Target: a bacterial ACT domain-containing protein.

Target sequence: MPEEIRRVEYFYFWVEDKPGEAARLLGKLKDARVNLLSFNAFPGGGGQSQLTVVPEKPETFVATAKDAGVNPSGRRGCFLVQGDDHAGAAHDVLRRLAEAKVNCVASNGCSSAGGLFGMVIFVKPGDLPAASKALGVR

Starting nanobody, numbered sequentially along the chain: QVQLVESGGGLVQPGGSLRLSCVASGFTSSSDVFNWFRQAPGKEREFVAGVMVMFDSTYYADSVKGRFTVSRDDAKNTVYLQMNSLKPEDTGVYYCKRRGIFSSDALWGQGTQVTVSS

Modelled complex:
Amino acid sequence: MPEEIRRVEYFYFWVEDKPGEAARLLGKLKDARVNLLSFNAFPGGGGQSQLTVVPEKPETFVATAKDAGVNPSGRRGCFLVQGDDHAGAAHDVLRRLAEAKVNCVASNGCSSAGGLFGMVIFVKPGDLPAASKALGVR
Amino acid sequence: QVQLVESGGGLVQPGGSLRLSCVASGFTSSSDVFNWFRQAPGKEREFVAGVMVMFDSTYYADSVKGRFTVSRDDAKNTVYLQMNSLKPEDTGVYYCKRRGIFSSDALWGQGTQVTVSS
């Protein structure tokens, strides 16, 4: 089955690299009903971890994050791929990017109930227009 | 053998600027994390700034926020530290550190001296 590909927006911000800090922020997002389509966290050194989030509603996320005392990055584009065949979808997307000579700088995928999957694909900001064209999205 | 070479240090007056370079021999990967540390005489190394290559995302110690900027030139395998509005407290040896995002193993450069004084 064909995958659905959307251009979505991500933000990153830094939290202390200690237990409970990410949970505190996510609790505030939950209270404000800010849903995340994707989330990851990586340590960066200096006692800080980077959280990278793809909110369903970017404007609401930005307002909630500021109220929570964090300073998110500016908006950045990435791609959300959804479908029911994650191996086939991953191959198709990466092939189309490779044919357009666009490097995928990061990606991660996850399956869900019902045999569905989701995958987020990150490219360099300068490659966003070429990647959008290669993947058939605006 | 992968090595990191810092350069760009020197003597500068308070309020001045310097740009440090960290050249990484060999391949730079999207999974790399680069940090700048500094060490004043008789003190421990302290974190200054960092960049996570995967997202081109940067972060800074509170003492340097707004004055220092990290940037990269991938074609030259180089990470920069632009230091503006320098203060005597910024004096020390500046080190570049590189690790993989999932690795505890790190590479350190030999350091470059920065001296801020009249």
């Amino acid at each position: 089955m064909p995958e659905e590909i959307r251009r979505v927006e991500y933000f990153y911000f830094w939290v202390e690299d200690k237990p409970g800090e990410a949970a505190r922020l996510l609790g505030k997002l939950k209270d404000a009903r800010v849903n995340l389509l994707s989330f990851n966290a990586f340590p960066g050194g200096g006692g800080q971890s980077q959280l990278t989030v793809v909110p369903e509603k970017p404007e609401t996320f930005v307002a909630t994050a500021k109220d929570a005392g964090v300073n998110p990055s500016g908006r950045r584009g990435c791609f959300l791929v959804q479908g029911d065949d994650h191996a086939g979808a991953a191959h198709d997307v990466l092939r189309r990017l490779a044919e357009a000579k666009v490097n995928c700088v990061a990606s991660n995928g996850c399956s869900s109930a019902g045999g569905l999957f989701g995958m987020v694909i990150f490219v360099k900001p300068g490659d966003l227009p070429a990647a959008s064209k290669a993947l058939g999205v605006r | 053998q992968v090595q990191l070479v810092e350069s760009g240090g020197g003597l500068v007056q308070p309020g001045g600027s310097l740009r440090l370079s960290c050249v990484a021999s060999g391949f730079t990967s999207s999974s790399d994390v680069f940090n700048w540390f500094r060490q004043a005489p008789g003190k421990e190394r302290e974190f200054v700034a960092g960049v996570m290559v995967m997202f081109d995302s940067t972060y800074y110690a509170d003492s340097v926020k707004g004055r220092f900027t990290v940037s990269r030139d991938d074609a030259k395998n180089t990470v920069y530290l632009q230091m503006n509005s320098l203060k005597p407290e910024d004096t020390g040896v500046y080190y570049c550190k590189r690790r993989g995002i999932f690795s505890s193993d790190a590479l350190w450069g030999q350091g470059t001296q920065v001296t801020v004084s009249s």

All structures and binding effects described here are computed by a model rather than measured.

## Mutant 1

Q: In the binder's CDR2, Ser57 rests against target Tyr12 and hydrogen-bonds to Gln50. In CDR3, Arg99 bonds to the backbone of target Pro43. What happens with Ser57Phe and Arg99Tyr?

A: Predicted binding is sharply reduced, and the starting design remains the current lead. The model cannot place this mutant reliably. A phenyl ring may crowd the serine's site and cannot replace its hydrogen bond, though either substitution could be responsible.

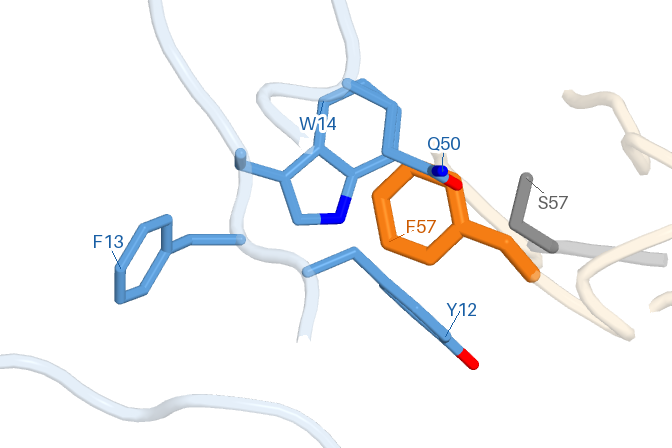
Ser57Phe near target Tyr12, Trp14 and Gln50, with the old side chain gray, the new one orange and target residues blue. Dashes in these pictures mark polar contacts in a single prediction; a bond that most other predictions lack is treated as absent in the text.

## Mutant 2

Q: Binder Tyr59, in CDR2, lies against target Trp14 and Gln48, while Arg99 bonds to target Pro43. How does Tyr59Ile with Arg99Thr compare?

A: Predicted binding is essentially unchanged, and the substitutions are not kept. Ile59 touches the same two residues, Thr99 has no lasting contact, and binder Asp74 gains a salt bridge to target Lys124. The arginine's bond appears dispensable here, unless that bridge compensates.

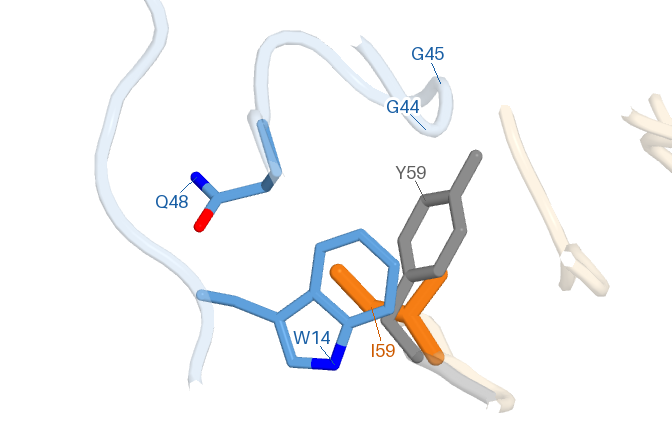
Tyr59Ile beside target Trp14 and Gln48.

## Mutant 3

Q: Binder Asn35 (CDR1) hydrogen-bonds to the backbone of target Gly44. Binder Phe55 (CDR2) nestles among target Tyr10, Phe42, Thr52 and Phe122, its backbone bonding to Arg76. What do Asn35Gln and Phe55Ser do?

A: Computed binding goes down steeply, with no dependable bound structure. Serine would leave a largely aromatic site unfilled, a plausible cause, although Gln35 may contribute.

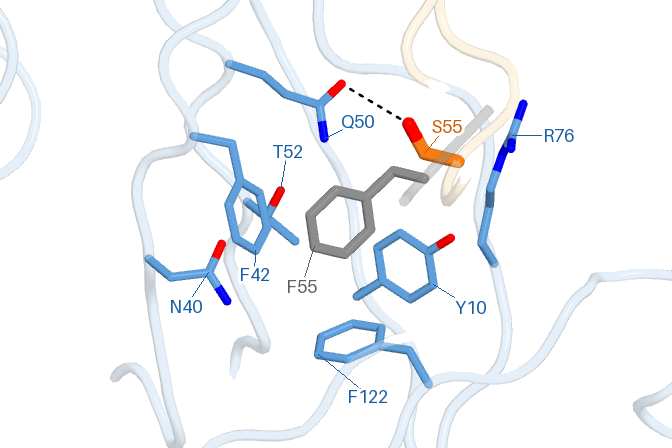
Phe55Ser among target Tyr10, Phe42, Thr52 and Phe122.

## Mutant 4

Q: Binder Tyr59 contacts target Trp14 and Gln48, and Ile101 in CDR3 leans on target Phe42. What follows from Tyr59Glu and Ile101Glu?

A: The mutant badly underperforms in silico, and its placement is uncertain. Both substitutions bring a negative charge to an aromatic surface, which probably offers little in return for stripping water from a carboxylate.

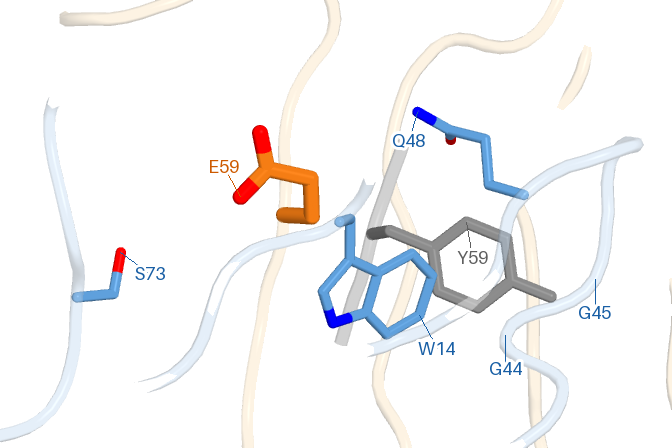
Tyr59Glu near target Trp14 and Gln48.

## Mutant 5

Q: Binder Ser57 meets target Tyr12 and Gln50, and Phe102 in CDR3 sits against target Phe42. How do Ser57Tyr and Phe102Glu fare?

A: Predicted affinity decreases greatly, and no convincing complex emerges. Tyrosine has a hydroxyl but holds it much farther out than serine does, while glutamate gives up ring-to-ring contact. Either could explain the result.

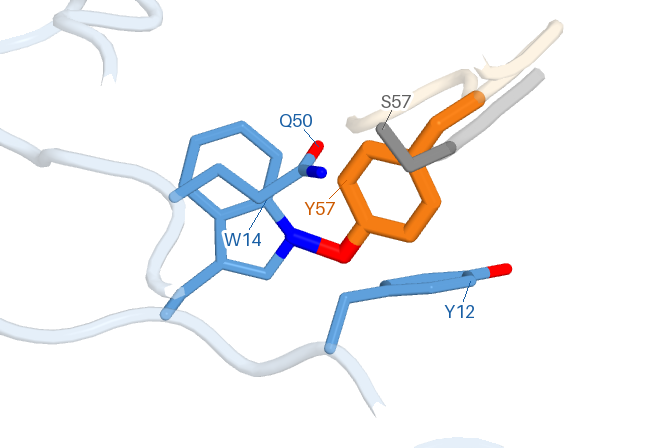
Ser57Tyr near target Tyr12, Trp14 and Gln50.

## Mutant 6

Q: Next to Ser57, which bonds to target Gln50, binder Thr58 makes a backbone hydrogen bond to target Trp14. What is the effect of Ser57Asp and Thr58Ile?

A: Computed binding goes down a long way, leaving the binder's position unresolved. Isoleucine could in principle keep a backbone bond, so suspicion falls more on the new charge beside target Tyr12.

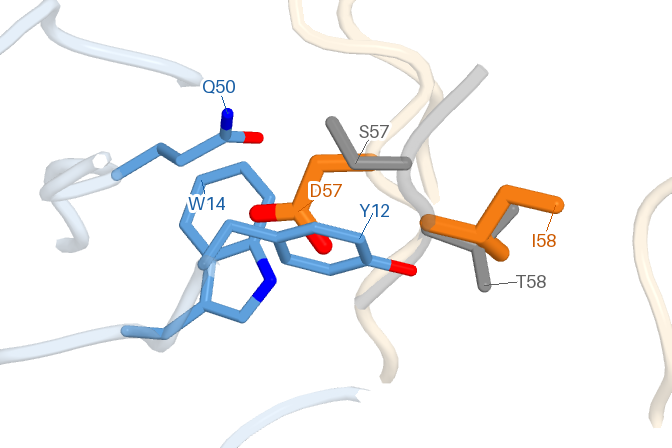
Ser57Asp and Thr58Ile laid onto the earlier design's pose, with target Tyr12, Trp14 and Gln50.

## Mutant 7

Q: Binder Phe55 occupies the site formed by target Tyr10, Phe42 and Phe122, and Ser57 bonds to target Gln50. What about Phe55Arg with Ser57Gly?

A: There is a large decrease in predicted affinity, without a trustworthy structure to inspect. Arginine would put a charge among the rings, and glycine removes the hydroxyl. Every replacement of Ser57 so far has accompanied a steep predicted loss, suggesting that both small size and polarity matter.

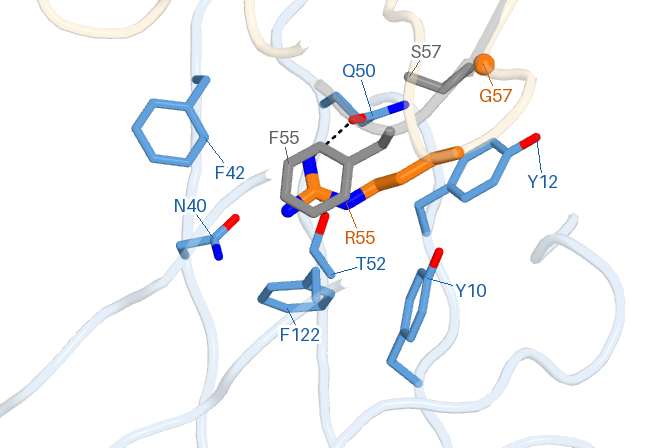
Phe55Arg and Ser57Gly with target Tyr10, Tyr12, Phe42, Gln50 and Phe122.

## Mutant 8

Q: Binder Phe55 and Ile101 both touch target Phe42. What results from Phe55Ile and Ile101Tyr?

A: Predicted binding is much reduced, and the model settles on no clear arrangement. Hydrophobicity alone may not suffice at position 55, since branched isoleucine lacks a ring's flat face and reach. The bulkier Tyr101 could also interfere.

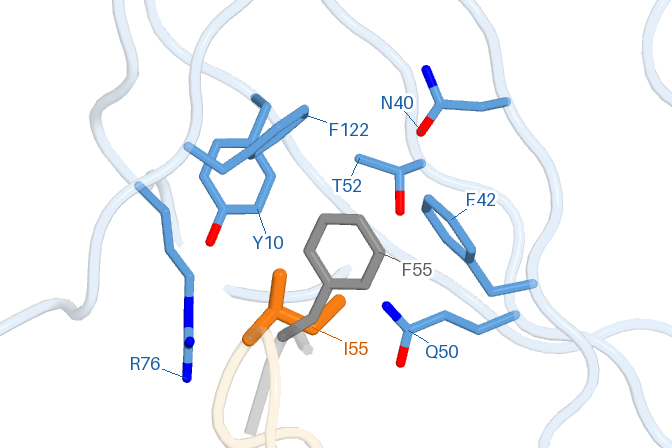
Phe55Ile among target Tyr10, Phe42, Thr52 and Phe122.

## Mutant 9

Q: Binder Asn35 bonds to the backbone of target Gly44, and Phe102 contacts target Phe42. How do Asn35Gln and Phe102Met perform?

A: The mutant underperforms in silico, so the starting design is still the current lead. Gln35 keeps the bond and also touches target Gly45, and binder Arg99 adds a bond to Gly44. Met102, however, makes no stable contact, so the lost ring is the likelier cause. The milder decline also points to Phe55Ser as the main problem in mutant 3.

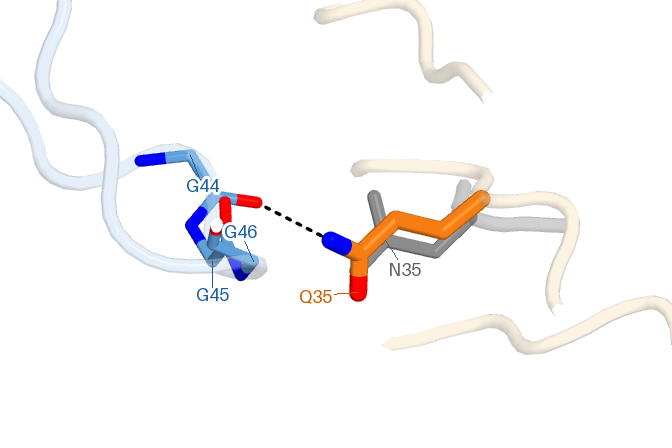
Asn35Gln beside target Gly44, Gly45 and Gly46.

## Mutant 10

Q: Binder Thr58 bonds through its backbone to target Trp14, and Tyr59 lies on Trp14 and Gln48. What do Thr58Ser and Tyr59His bring?

A: Predicted binding is improved, and this mutant becomes the current lead. Ser58 retains the backbone bond. His59 keeps tyrosine's contacts, reaches target Gly44 and hydrogen-bonds to the backbone of Gly45. Binder Met52 now also touches target Trp14 and Gly44, and Phe55 touches target Gln50. The smaller polar ring may let CDR2 sit closer, though Ser58 could share the credit.

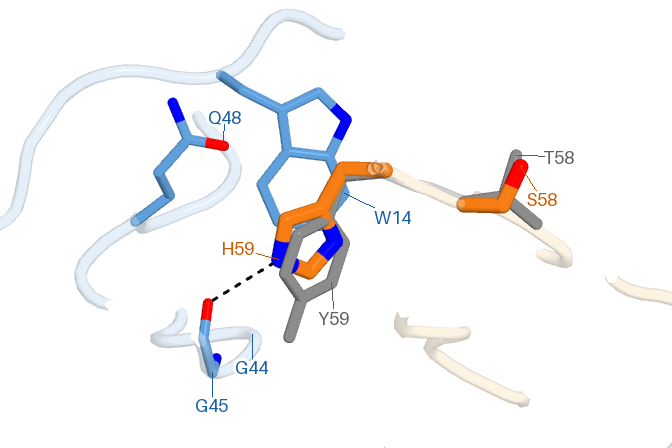
Tyr59His and Thr58Ser with target Trp14, Gly44, Gly45 and Gln48.

## Mutant 11

Q: Binder Val33 in CDR1 touches target Gly44, while His59 contacts target Trp14, Gly44 and Gln48 and bonds to Gly45. What happens with Val33Ile and His59Tyr?

A: Computed binding goes down relative to the current lead. Ile33 still touches Gly44, but Tyr59 keeps only Trp14 and Gln48, and binder Met52 loses Gly44. This fits the idea that histidine better suits the target's glycine-rich stretch.

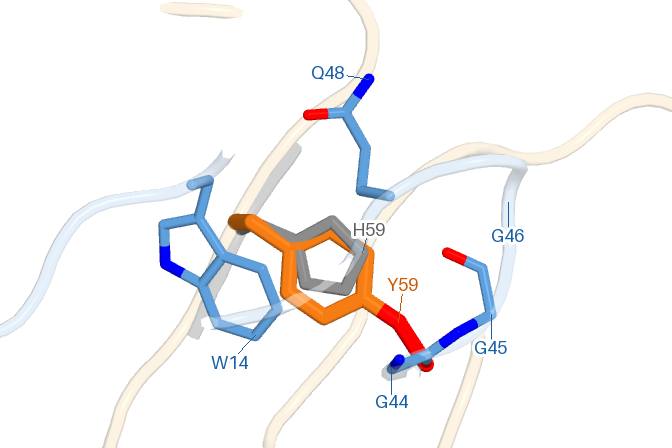
His59Tyr near target Trp14, Gly44, Gly45 and Gln48.

## Mutant 12

Q: Binder Met54 in CDR2 rests on target Ala106, and His59 bonds to target Gly45. How does Met54Leu with His59Tyr do?

A: Predicted affinity decreases. Leu54 adds contact with target Val105. Tyr59 touches Trp14 and bonds to the Gly44 backbone, but gives up Gly45 and Gln48, and binder Met52 again loses Gly44. The substitute bond apparently does not make up for histidine's fit.

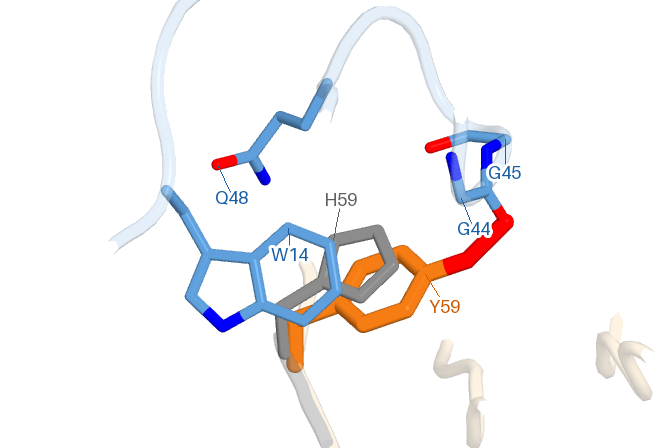
His59Tyr alongside target Trp14, Gly44, Gly45 and Gln48.

## Mutant 13

Q: From the same lead, with binder Met54 on target Ala106 and His59 bonded to target Gly45, what do Met54Phe and His59Tyr give?

A: Predicted binding is reduced, and mutant 10 remains the current lead. Phe54 spans target Val105, Ala106 and Phe122, and Tyr59 bonds to Gln48 instead of Gly45. Binder Met52 trades target Gly44 for Pro43, and the bridge from binder Asp74 to target Lys124 is lost. His59Tyr is common to these declines, making it the likely cause and obscuring the effect of bulk at position 54.

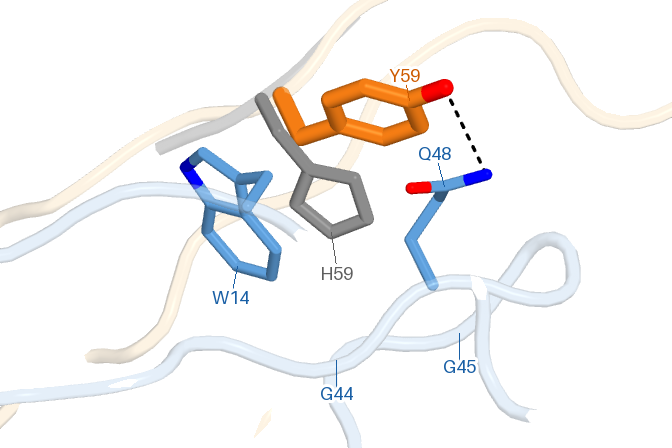
His59Tyr with target Trp14, Gly44, Gly45 and Gln48.

## Mutant 14

Q: Binder Ser30 in CDR1 only grazes target Val105, and Met54 rests on target Ala106. What comes of Ser30Asn and Met54Gly?

A: The mutant outperforms the current lead in silico and replaces it. Asn30 hydrogen-bonds to target Lys124 and the Asn103 backbone, and lies against Val105 and Lys124. Gly54 merely brushes the target. Binder Phe55 gains target Val105 but loses Thr52, Met52 loses target Gly44, and binder Arg72 comes near the like-charged Lys124. The new polar bonds probably outweigh these costs, and removing methionine may make room for them.

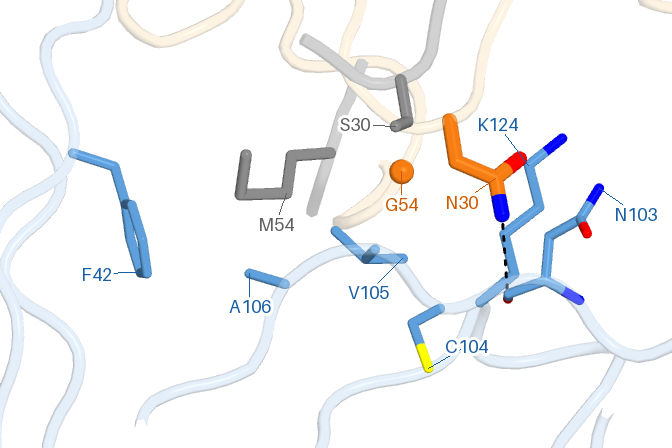
Ser30Asn and Met54Gly with target Asn103, Val105, Ala106 and Lys124.

## Mutant 15

Q: Binder Ser58 makes a backbone bond to target Trp14, and His59 links target Trp14, Gln48, Gly44 and Gly45. What is the outcome of Ser58Leu and His59Ser?

A: Computed binding goes down sharply. Leu58 preserves the backbone bond, but Ser59 touches only Trp14, probably being too short to span the site. Farther away, binder Asn30 loses its bond to target Asn103 and its packing against Lys124, suggesting that the whole binder shifts.

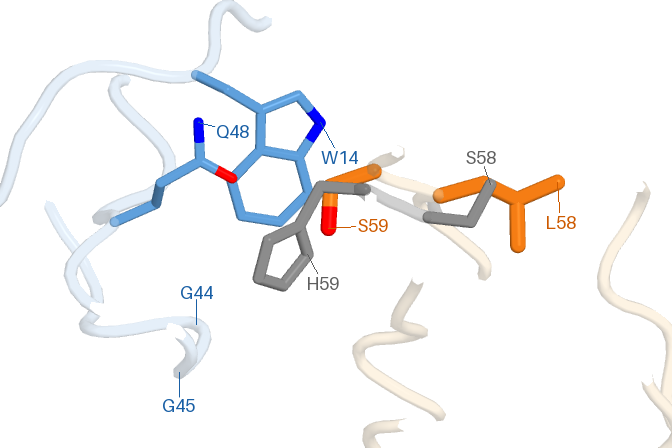
His59Ser and Ser58Leu near target Trp14, Gly45 and Gln48.

## Mutant 16

Q: Binder Met52 in CDR2 contacts target Trp14, Phe42 and Gln50, while Phe55 sits among target Tyr10, Phe42, Gln50, Val105 and Phe122. How do Met52Ile and Phe55Ser fare?

A: A large reduction in predicted binding follows, and the complex cannot be modelled with confidence. As in mutant 3, losing the ring is a likely cause. Isoleucine may also lack methionine's flexible reach.

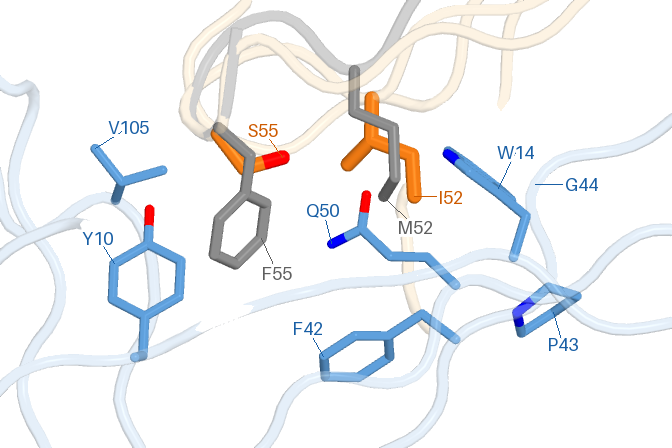
Phe55Ser and Met52Ile with target Tyr10, Trp14, Phe42, Gln50 and Val105.

## Mutant 17

Q: Binder His59 and Arg99 bond to the target backbone at Gly45 and Pro43, respectively. What do His59Asn and Arg99Glu do?

A: Predicted affinity decreases steeply, leaving mutant 14 as the current lead. Asn59 retains only Trp14, and Glu99 hardly reaches Gly45. Binder Phe37, Val53 and Phe55 find new contacts, but Asn30 loses much of its hold. Polarity alone seems insufficient at position 59, and glutamate cannot donate a hydrogen bond as arginine does.

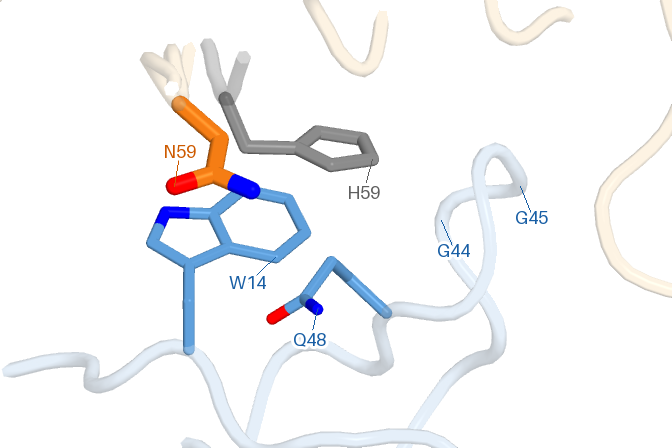
His59Asn near target Trp14, Gly45 and Gln48.

## Mutant 18

Q: Binder Asn30 bonds to target Asn103 and Lys124, while neighboring Ser31 makes no consistent contact. What happens with Asn30Asp and Ser31Arg?

A: Computed binding goes up, and both substitutions are kept. Asp30 forms a salt bridge with target Lys124 and bonds to Asn103, although it lies near the like-charged Asp127. Arg31 bonds to the backbone of target Cys104 and rests on Val105. Binder Asp56 gains target Pro125, and Arg72 no longer sits close to Lys124. Better charge pairing and arginine's reach probably both help.

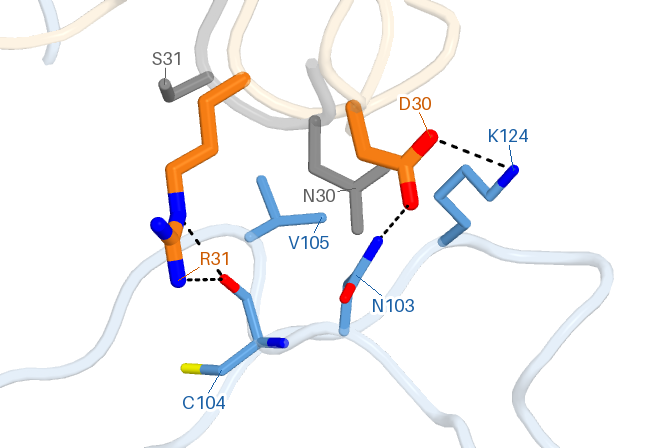
Asn30Asp and Ser31Arg with target Asn103, Cys104, Val105 and Lys124.

## What the predictions favor

Mutant 18 is the best design overall, with a confidently modelled interface and predicted binding greatly improved over the start. It carries Ser30Asp, Ser31Arg, Met54Gly, Thr58Ser and Tyr59His.

Final sequence: QVQLVESGGGLVQPGGSLRLSCVASGFTSDRDVFNWFRQAPGKEREFVAGVMVGFDSSHYADSVKGRFTVSRDDAKNTVYLQMNSLKPEDTGVYYCKRRGIFSSDALWGQGTQVTVSS

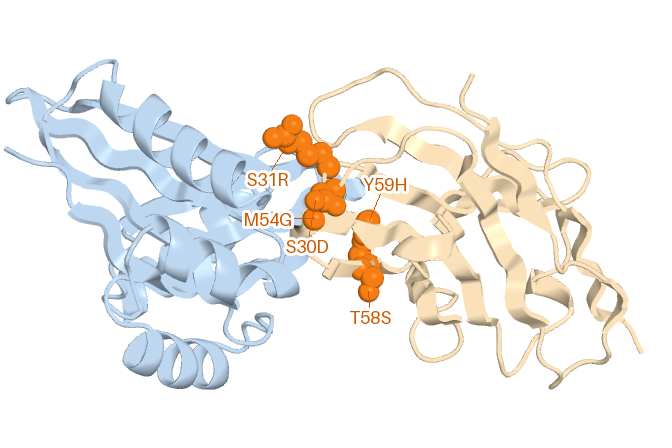
The final complex, with the target pale blue, the binder pale orange and side chains that differ from the start as orange spheres.

Because substitutions came in pairs, preferences at single positions are inferences. The predictions favor a CDR2 core with an aromatic ring at binder position 55, among target Tyr10, Phe42 and Phe122, and a small hydroxyl side chain at 57 for target Gln50. At 59 they favor histidine, which can lie on target Trp14 while bonding to Gly45. Position 58 contributes through its backbone, and 54 needs no side chain in this design.

Binder Met52, Ile101 and Phe102 provide nonpolar cover for target Phe42, while Asn35 and Arg99 bond to the target backbone at Gly44 and Pro43. In CDR1, the predictions favor an acid at position 30 facing target Lys124, and a long hydrogen-bond donor at 31 reaching Cys104.

They disfavor removing the ring at binder position 55 or 102, replacing Ser57, putting short polar residues at 59, and placing acidic side chains against the target's aromatic surfaces.